Q: An isoleucine on a loop of the target, a cupin domain-containing protein from Bacteroidota, sits among the aromatic side chains of a nanobody binder.

The target is: MSTNLRDYITSSELEDWKPLIEDGINTHGIFVKVLRYDNAIKRAVTFLLKFEAGASYPYHNHPAGEEAFVMDGEVYFNEQKLRKGDYLYTPPTFKHSVKTDTGCVILFIVPQEVEIL

The starting nanobody is: QVQLVETGGGLVQAGGSLRLSCVASGGISSDYVMGWFRQAPGKERDFVAGITLSDSNTYYQDSVKGRFTISRDNAKNTVYLQMNSLKPEDTAVYYCKAGRGWSWLFFSGEDVWGRGTLVTVSS

Structure prediction before any mutation:
């Protein structure tokens, strides 16, 4: 394991936004930057999502919970409006959808795959 | 096992067009994403375009939007990349990829790659 701190730094400004792609759901207008990929479990665990105005993500569950921090803009988790600086933890089995009228950027930490409902 | 074979690469002048094909064999699951990555000399492989197999939603890297079109032919288990208005910057080996879901962009051991087809765009 490296002792060089730079090996653990990711500069999101140097990353390109890539479209979020999930079969069976419409993810148009949602883009991802991965901050931490876990090679042991082969998953992106920490990432940014950018939602363009009007984008949404359907009703779903996170079996190991989800942490979200609103970095920019405004967003609804279910009926609750969050804005820049708001933090949300949803415990396992707490189901929600995500939508924005005006666009947003959100930091997510998601330890397991999402379950679409 | 799923196998992917790309065809359609070649040499083309800037402003020209090419159509790449990716033929899948061995039984593609209907919940896969298929699409194209490219690798320019000295660069990492980068996403180009993807299509979801269950509902045919299409996705593009910003640099190719409006110039490239991804499509599929269910009857032939084939995915196409129509590349128009080609630029020298599009020169790369183009790889077809098949894999599941949202993690498809992030290279897993479960994903399937083709061997690649070279596209060279001369100025």
């Amino acid at each position: 394991m490296s002792t060089n701190l730079r090996d653990y730094i990711t500069s999101s400004e140097l990353e390109d936004w890539k479209p979020l792609i999930e079969d069976g759901i419409n993810t148009h207008g949602i883009f991802v930057k991965v901050l931490r990929y876990d090679n042991a479990i082969k998953r992106a665990v920490t990432f940014l999502l950018k939602f363009e105005a009007g984008a949404s993500y359907p009703y779903h569950n996170h079996p190991a919970g989800e942490e979200a921090f609103v970095m920019d803009g405004e967003v609804y988790f279910n009926e609750q409006k969050l804005r820049k600086g708001d933090y949300l933890y949803t415990p396992p089995t707490f189901k929600h959808s995500v939508k924005t009228d005006t666009g947003c950027v959100i930091l997510f930490i998601v330890p397991q795959e999402v379950e679409i409902l | 096992q799923v196998q992917l074979v790309e065809t359609g690469g070649g040499l083309v002048q800037a402003g020209g067009s090419l159509r790449l094909s990716c033929v899948a064999s061995g039984g593609i699951s209907s919940d896969y994403v298929m699409g194209w990555f490219r690798q320019a000399p000295g660069k990492e492989r980068d996403f180009v375009a993807g299509i979801t197999l269950s509902d045919s939603n299409t996705y593009y890297q910003d640099s190719v939007k409006g110039r490239f079109t991804i499509s599929r032919d269910n009857a032939k288990n084939t995915v196409y990349l129509q590349m128009n208005s080609l630029k020298p910057e599009d020169t790369a080996v183009y790889y077809c990829k098949a894999g599941r879901g949202w993690s498809w962009l992030f290279f897993s051991g479960e994903d399937v790659w083709g061997r690649g087809t070279l596209v060279t765009v001369s100025s």

How do they meet?

A: That isoleucine, I21, touches binder V33, F47, Y59 and W104, numbered sequentially rather than by an antibody scheme. CDR2 hydrogen-bonds to target D23, T27 and H28, while CDR3 covers hydrophobic strand residues. All structures and binding effects here are computed predictions, not measurements.

Q: Do the binder swaps N57→W and F106→P impair binding?

A: Yes, predicted binding is impaired. Originally, N57 in CDR2 rests against target H28, and F106 in CDR3 against target V34 and A44. The mutant cannot be placed reliably, so the cause is unclear, and the starting design remains the incumbent.

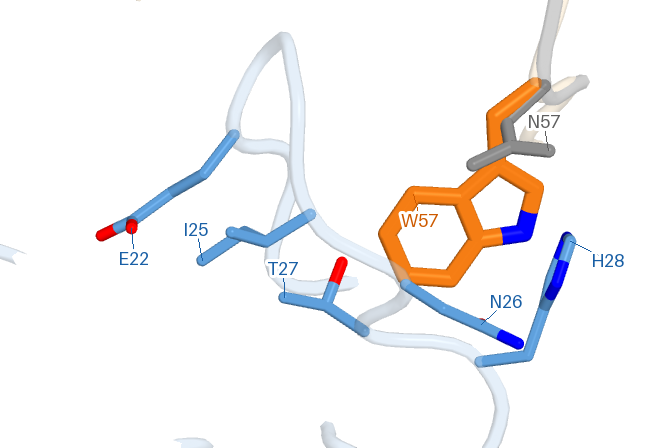
N57→W overlaid on the earlier pose near target N26 and H28, with the old side chain gray, the new orange and target residues blue. In every panel, a dashed line is a polar contact in that particular model; only those that persist from model to model count as bonds in the text.

Q: True or false: D55→N with Y59→N changes binding very little.

A: False; predicted binding deteriorates, with no dependable pose. Neutralising binder D55 should ease repulsion from target D23, but losing the tyrosine plausibly costs more: it covers target P19, I21 and H28 and hydrogen-bonds to T27.

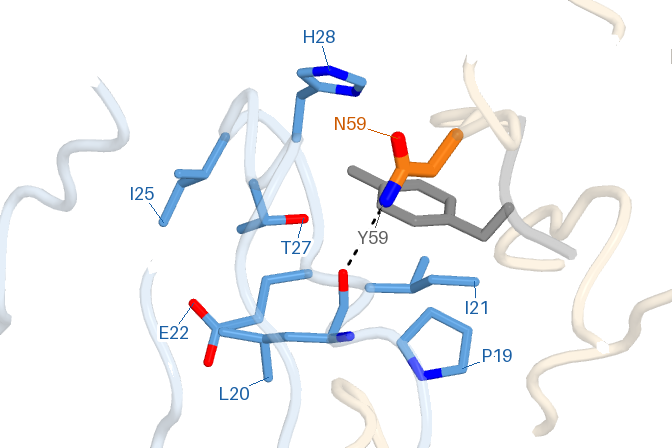
Y59→N beside target P19, I21, T27 and H28.

Q: Would you expect L53→G with W102→M to destabilise the complex?

A: No, the complex is likely stabilised, making this the incumbent. Glycine keeps the backbone hydrogen bond to target D23. In CDR3, methionine retains target L20 and F47 but gives up E22, V32 and A44. Binder D55 now touches target G24, and binder N57 trades target H28 for a hydrogen bond to I25's backbone. Either swap could be responsible.

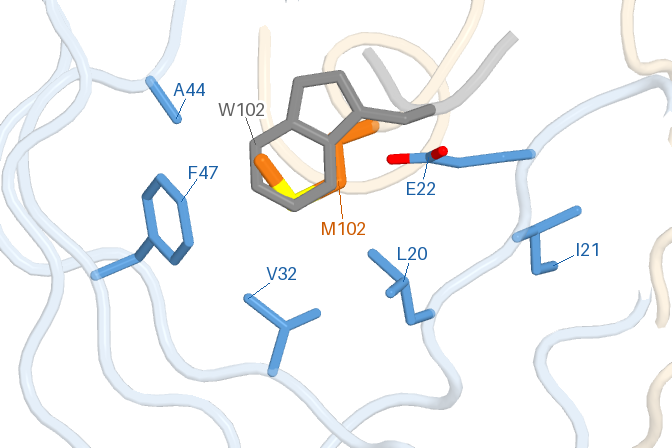
W102→M among target L20, V32 and F47.

Q: How does a mutant with D31→Y, T52→N, Y59→T and F107→W fare?

A: Far worse in the prediction, with no trustworthy placement. Binder D31 and F107 only graze the target, whereas T52 lies against target D23. Losing the Y59 ring is again a suspect, though unproven.

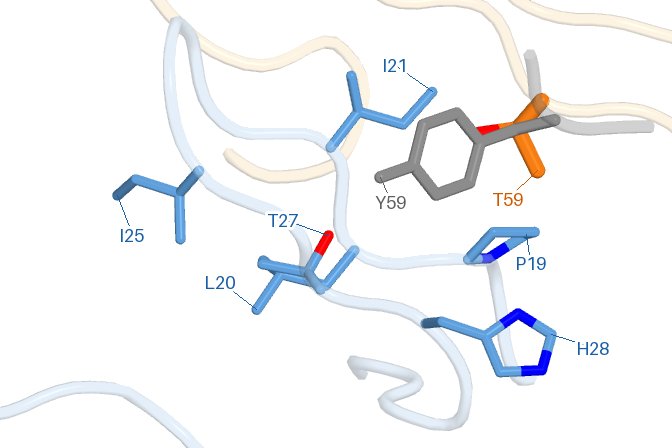
Y59→T near target P19, I21 and H28.

Q: With S103→I, F106→Y, F107→D and S108→G, is binding tightened or loosened?

A: Tightened, by the look of the model, and these CDR3 swaps carry forward. Where serine merely brushes target K42, isoleucine reaches the hydrophobic patch of L20, V32 and F47. Tyrosine keeps target V34 but loses K18 and V32.

Binder positions 107 and 108 previously just skim target Y37. Now aspartate lies against target R43, a suitable opposite charge, and hydrogen-bonds to A44's backbone, while glycine pairs backbones with K42. Binder W104 also gains a backbone bond to target I21.

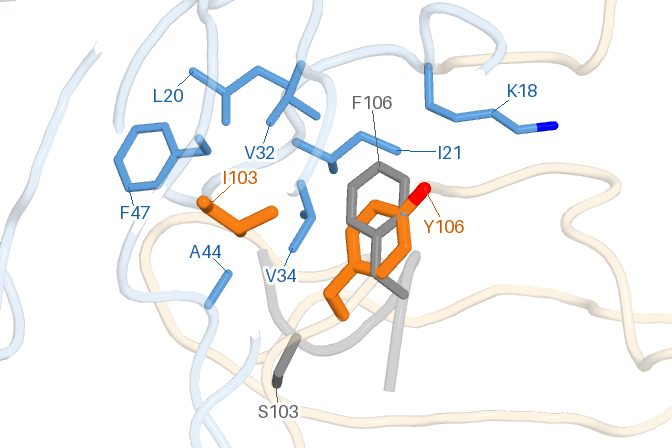
F106→Y and S103→I with target L20, V32, V34 and F47.

Q: Does W104→F with G109→P impair binding?

A: Yes, severely, according to the prediction. Phenylalanine hardly reaches target I21, losing tryptophan's packing and backbone bond. Proline gains contact with target Y37, but binder I103 leaves target L20 and F47, suggesting a wider disturbance of CDR3.

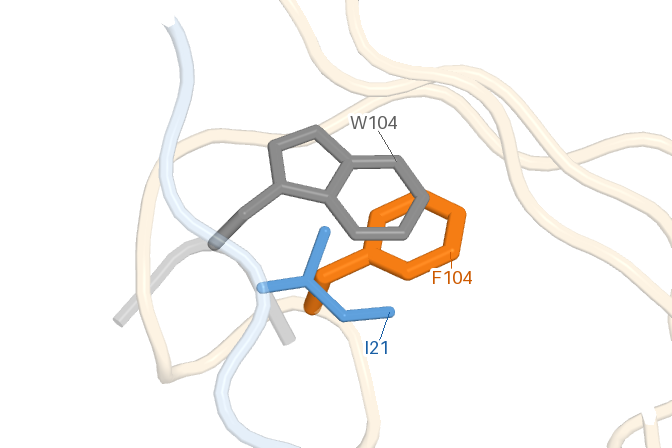
W104→F beside target I21.

Q: True or false: E110→D with D111→S makes little difference.

A: False; computed binding deteriorates. Neither original residue holds the target steadily, and the new aspartate only grazes target K42. The effect may be indirect, through loop shape: binder I103 loses target F47, and binder W104 its bond to target I21.

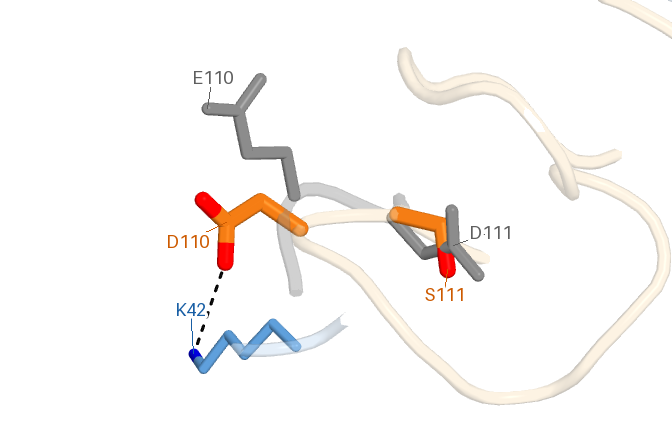
E110→D and D111→S near target K42, with the old binder overlaid on the new pose.

Q: Would you expect L105→F with Y106→L to destabilise the complex?

A: Yes, it is likely destabilised. Position 105 gives up target K18, P19 and I21 for a glancing touch on A44. Position 106 moves from target V34 to target F47, which binder M102 loses. Hydrophobic character alone apparently does not preserve the fit.

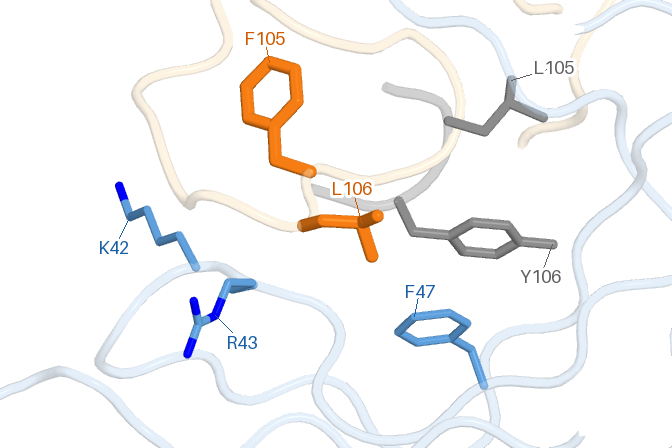
Y106→L and L105→F near target R43 and F47, with the old binder overlaid on the new pose.

Q: Briefly, how does G53→L with D55→S fare against the incumbent?

A: It is predicted to fare worse. Position 53 keeps its backbone bond to target D23, and serine removes a like charge nearby, so the contacts do not explain the decline.

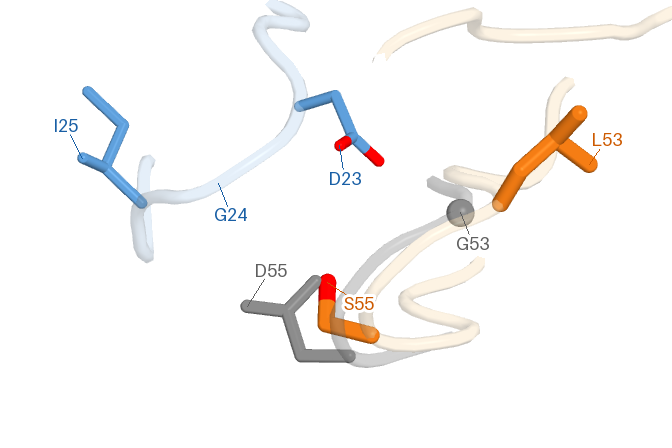
D55→S and G53→L beside target D23 and G24.

Q: With T58→P and L105→V, is binding tightened or loosened?

A: Tightened, the model suggests, giving a new incumbent. Proline preserves the backbone bond to target H28, and valine keeps K18 while releasing P19 and I21. The benefit may lie in neighbouring gains: binder Y59 packs against target T27, binder Y106 reaches target K18, and binder G108 hydrogen-bonds to target Y37.

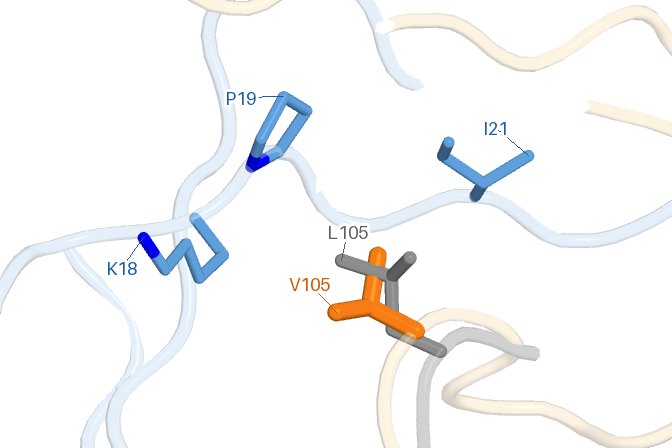
L105→V with target K18, P19 and I21.

Q: Do N57→I, P58→T, M102→L and W104→L impair binding?

A: Yes, predicted binding is greatly impaired. Isoleucine replaces a hydrogen bond to target H28 with packing against N26 and H28, and threonine keeps the backbone bond. CDR3 looks the likelier problem: position 102 loses target E22 and F47, and both leucines scarcely touch I21. Binder D107 also lets go of target R43 and A44.

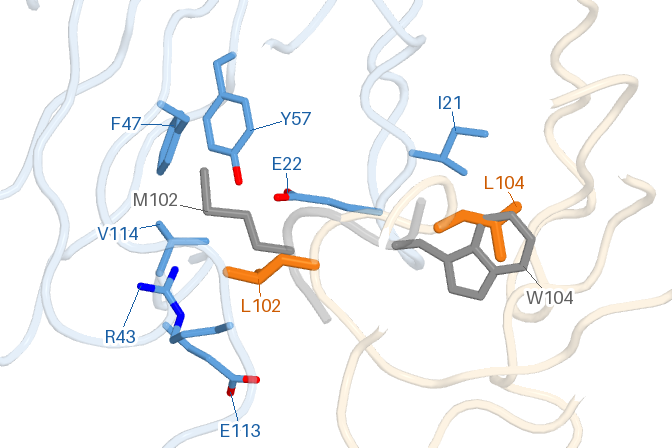
M102→L and W104→L near target I21, E22 and F47.

Q: True or false: N57→L with P58→D changes binding very little.

A: False; predicted binding improves, and both swaps are kept. Leucine exchanges the hydrogen bond to target H28 for packing against N26 and H28, which may suit this loop better. Aspartate maintains the backbone bond to H28, as threonine and proline do. Their contributions cannot be separated.

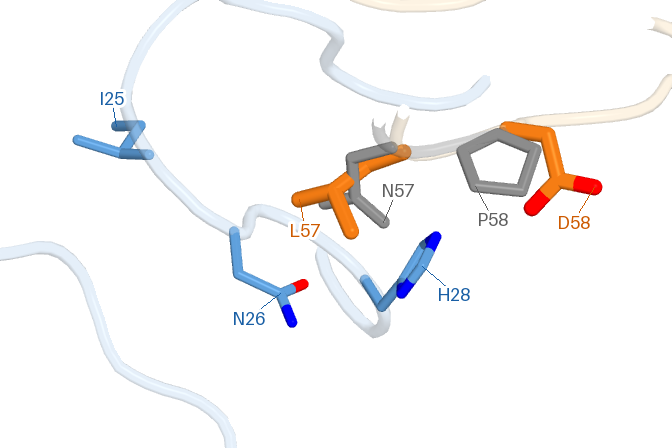
N57→L and P58→D beside target N26 and H28.

Q: Would D31→S, I103→Q, Y106→S and D107→N destabilise the complex?

A: Yes, that is the expectation. Position 31 stays peripheral, but polar glutamine abandons the target's hydrophobic patch for R43. Position 106 shifts from target K18 and V34 to Y37, and asparagine, lacking aspartate's charge, finds no lasting partner.

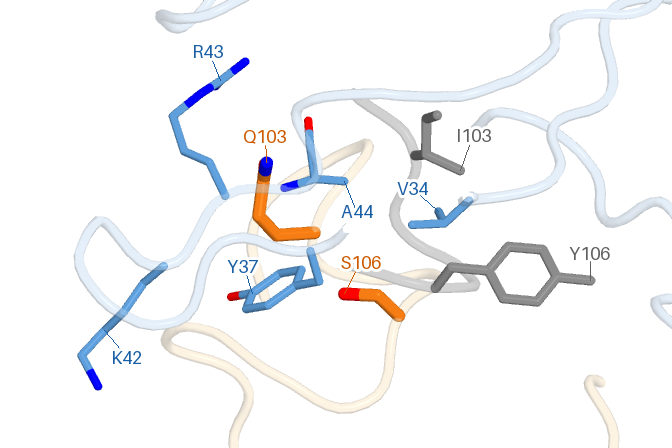
I103→Q and Y106→S near target V34, Y37 and R43, with the old binder overlaid on the new pose.

Q: How does the I103→L and D107→R mutant fare?

A: Worse, as modelled. Leucine covers the same patch, but arginine leaves target R43 and A44 for Y37 and N39, perhaps repelled by R43. Binder G108 also loses its backbone pairing with target K42.

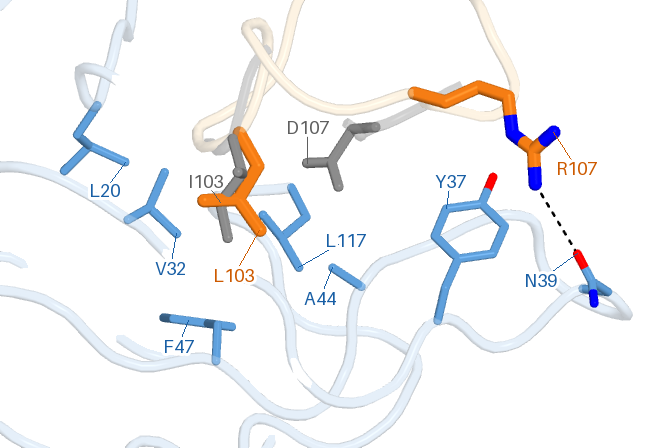
I103→L and D107→R with target L20, Y37, N39 and F47.

Q: With G50→L and D107→E, is binding tightened or loosened?

A: Greatly loosened in the prediction, leaving no credible pose. Binder G50 sits just beside target I21, where leucine might be crowded, and glutamate may be too long to reproduce aspartate's fit at target R43 and A44.

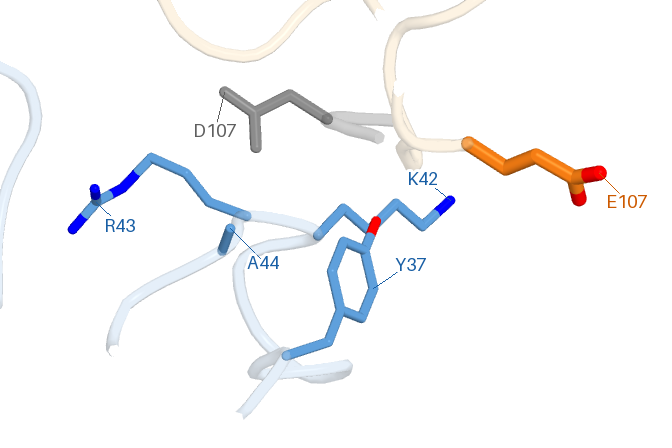
D107→E overlaid on the earlier pose near target R43 and A44.

Q: Do G53→D, Y59→W, I103→Y and D107→K impair binding?

A: Yes, expected binding falls sharply, and the pose is unresolved. Judging from the incumbent, the swaps put like charges beside target D23 and R43, and bulkier rings against the I21 loop and hydrophobic patch. Any could contribute.

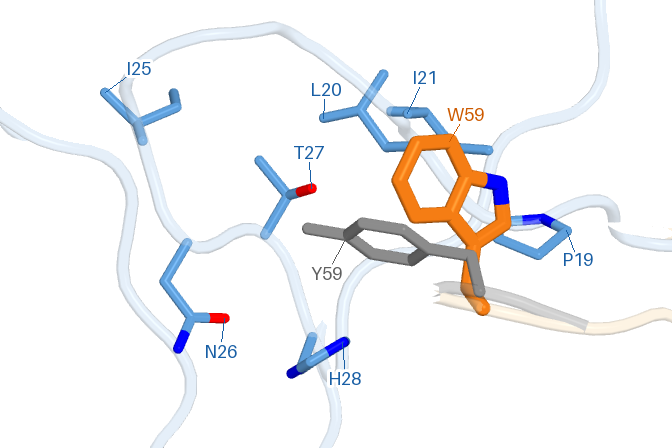
Y59→W overlaid on the earlier pose near target P19, I21, T27 and H28.

Q: Which design comes out best overall?

A: The incumbent carrying L53→G, N57→L, T58→D, W102→M, S103→I, L105→V, F106→Y, F107→D and S108→G, predicted to bind far better than the start.

Its sequence is: QVQLVETGGGLVQAGGSLRLSCVASGGISSDYVMGWFRQAPGKERDFVAGITGSDSLDYYQDSVKGRFTISRDNAKNTVYLQMNSLKPEDTAVYYCKAGRGMIWVYDGGEDVWGRGTLVTVSS

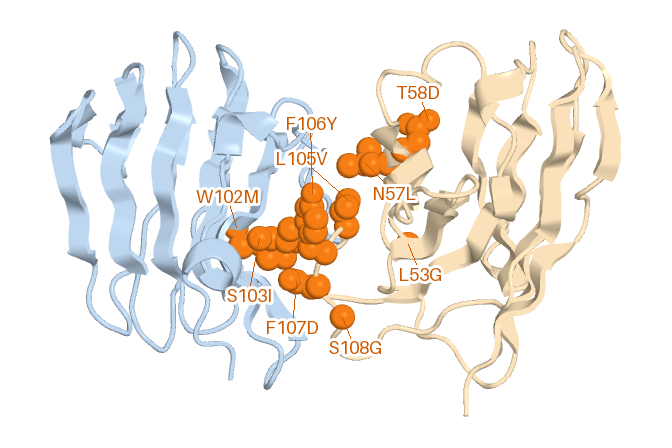
The final complex, with the target pale blue, the binder pale orange and side chains that differ from the start as orange spheres.

Q: What does this target want from a binder?

A: The predictions favor aromatics around target I21, namely binder F47, Y59 and W104, beside a salt bridge from binder D46 to target K18. In CDR2 they favor small G53, nonpolar L57 and backbone bonds to target D23 and H28. In CDR3 they favor hydrophobic M102 and I103 over target F47, V105 and Y106 against target K18, short, acidic D107 by target R43, and glycines at 108 and 109 pairing with target K42's backbone.

Because the swaps come in groups, single-position preferences remain inferences. Still, the predictions argue against replacing binder Y59 or W104, enlarging G50, making 103 polar, or putting a positive charge at 107.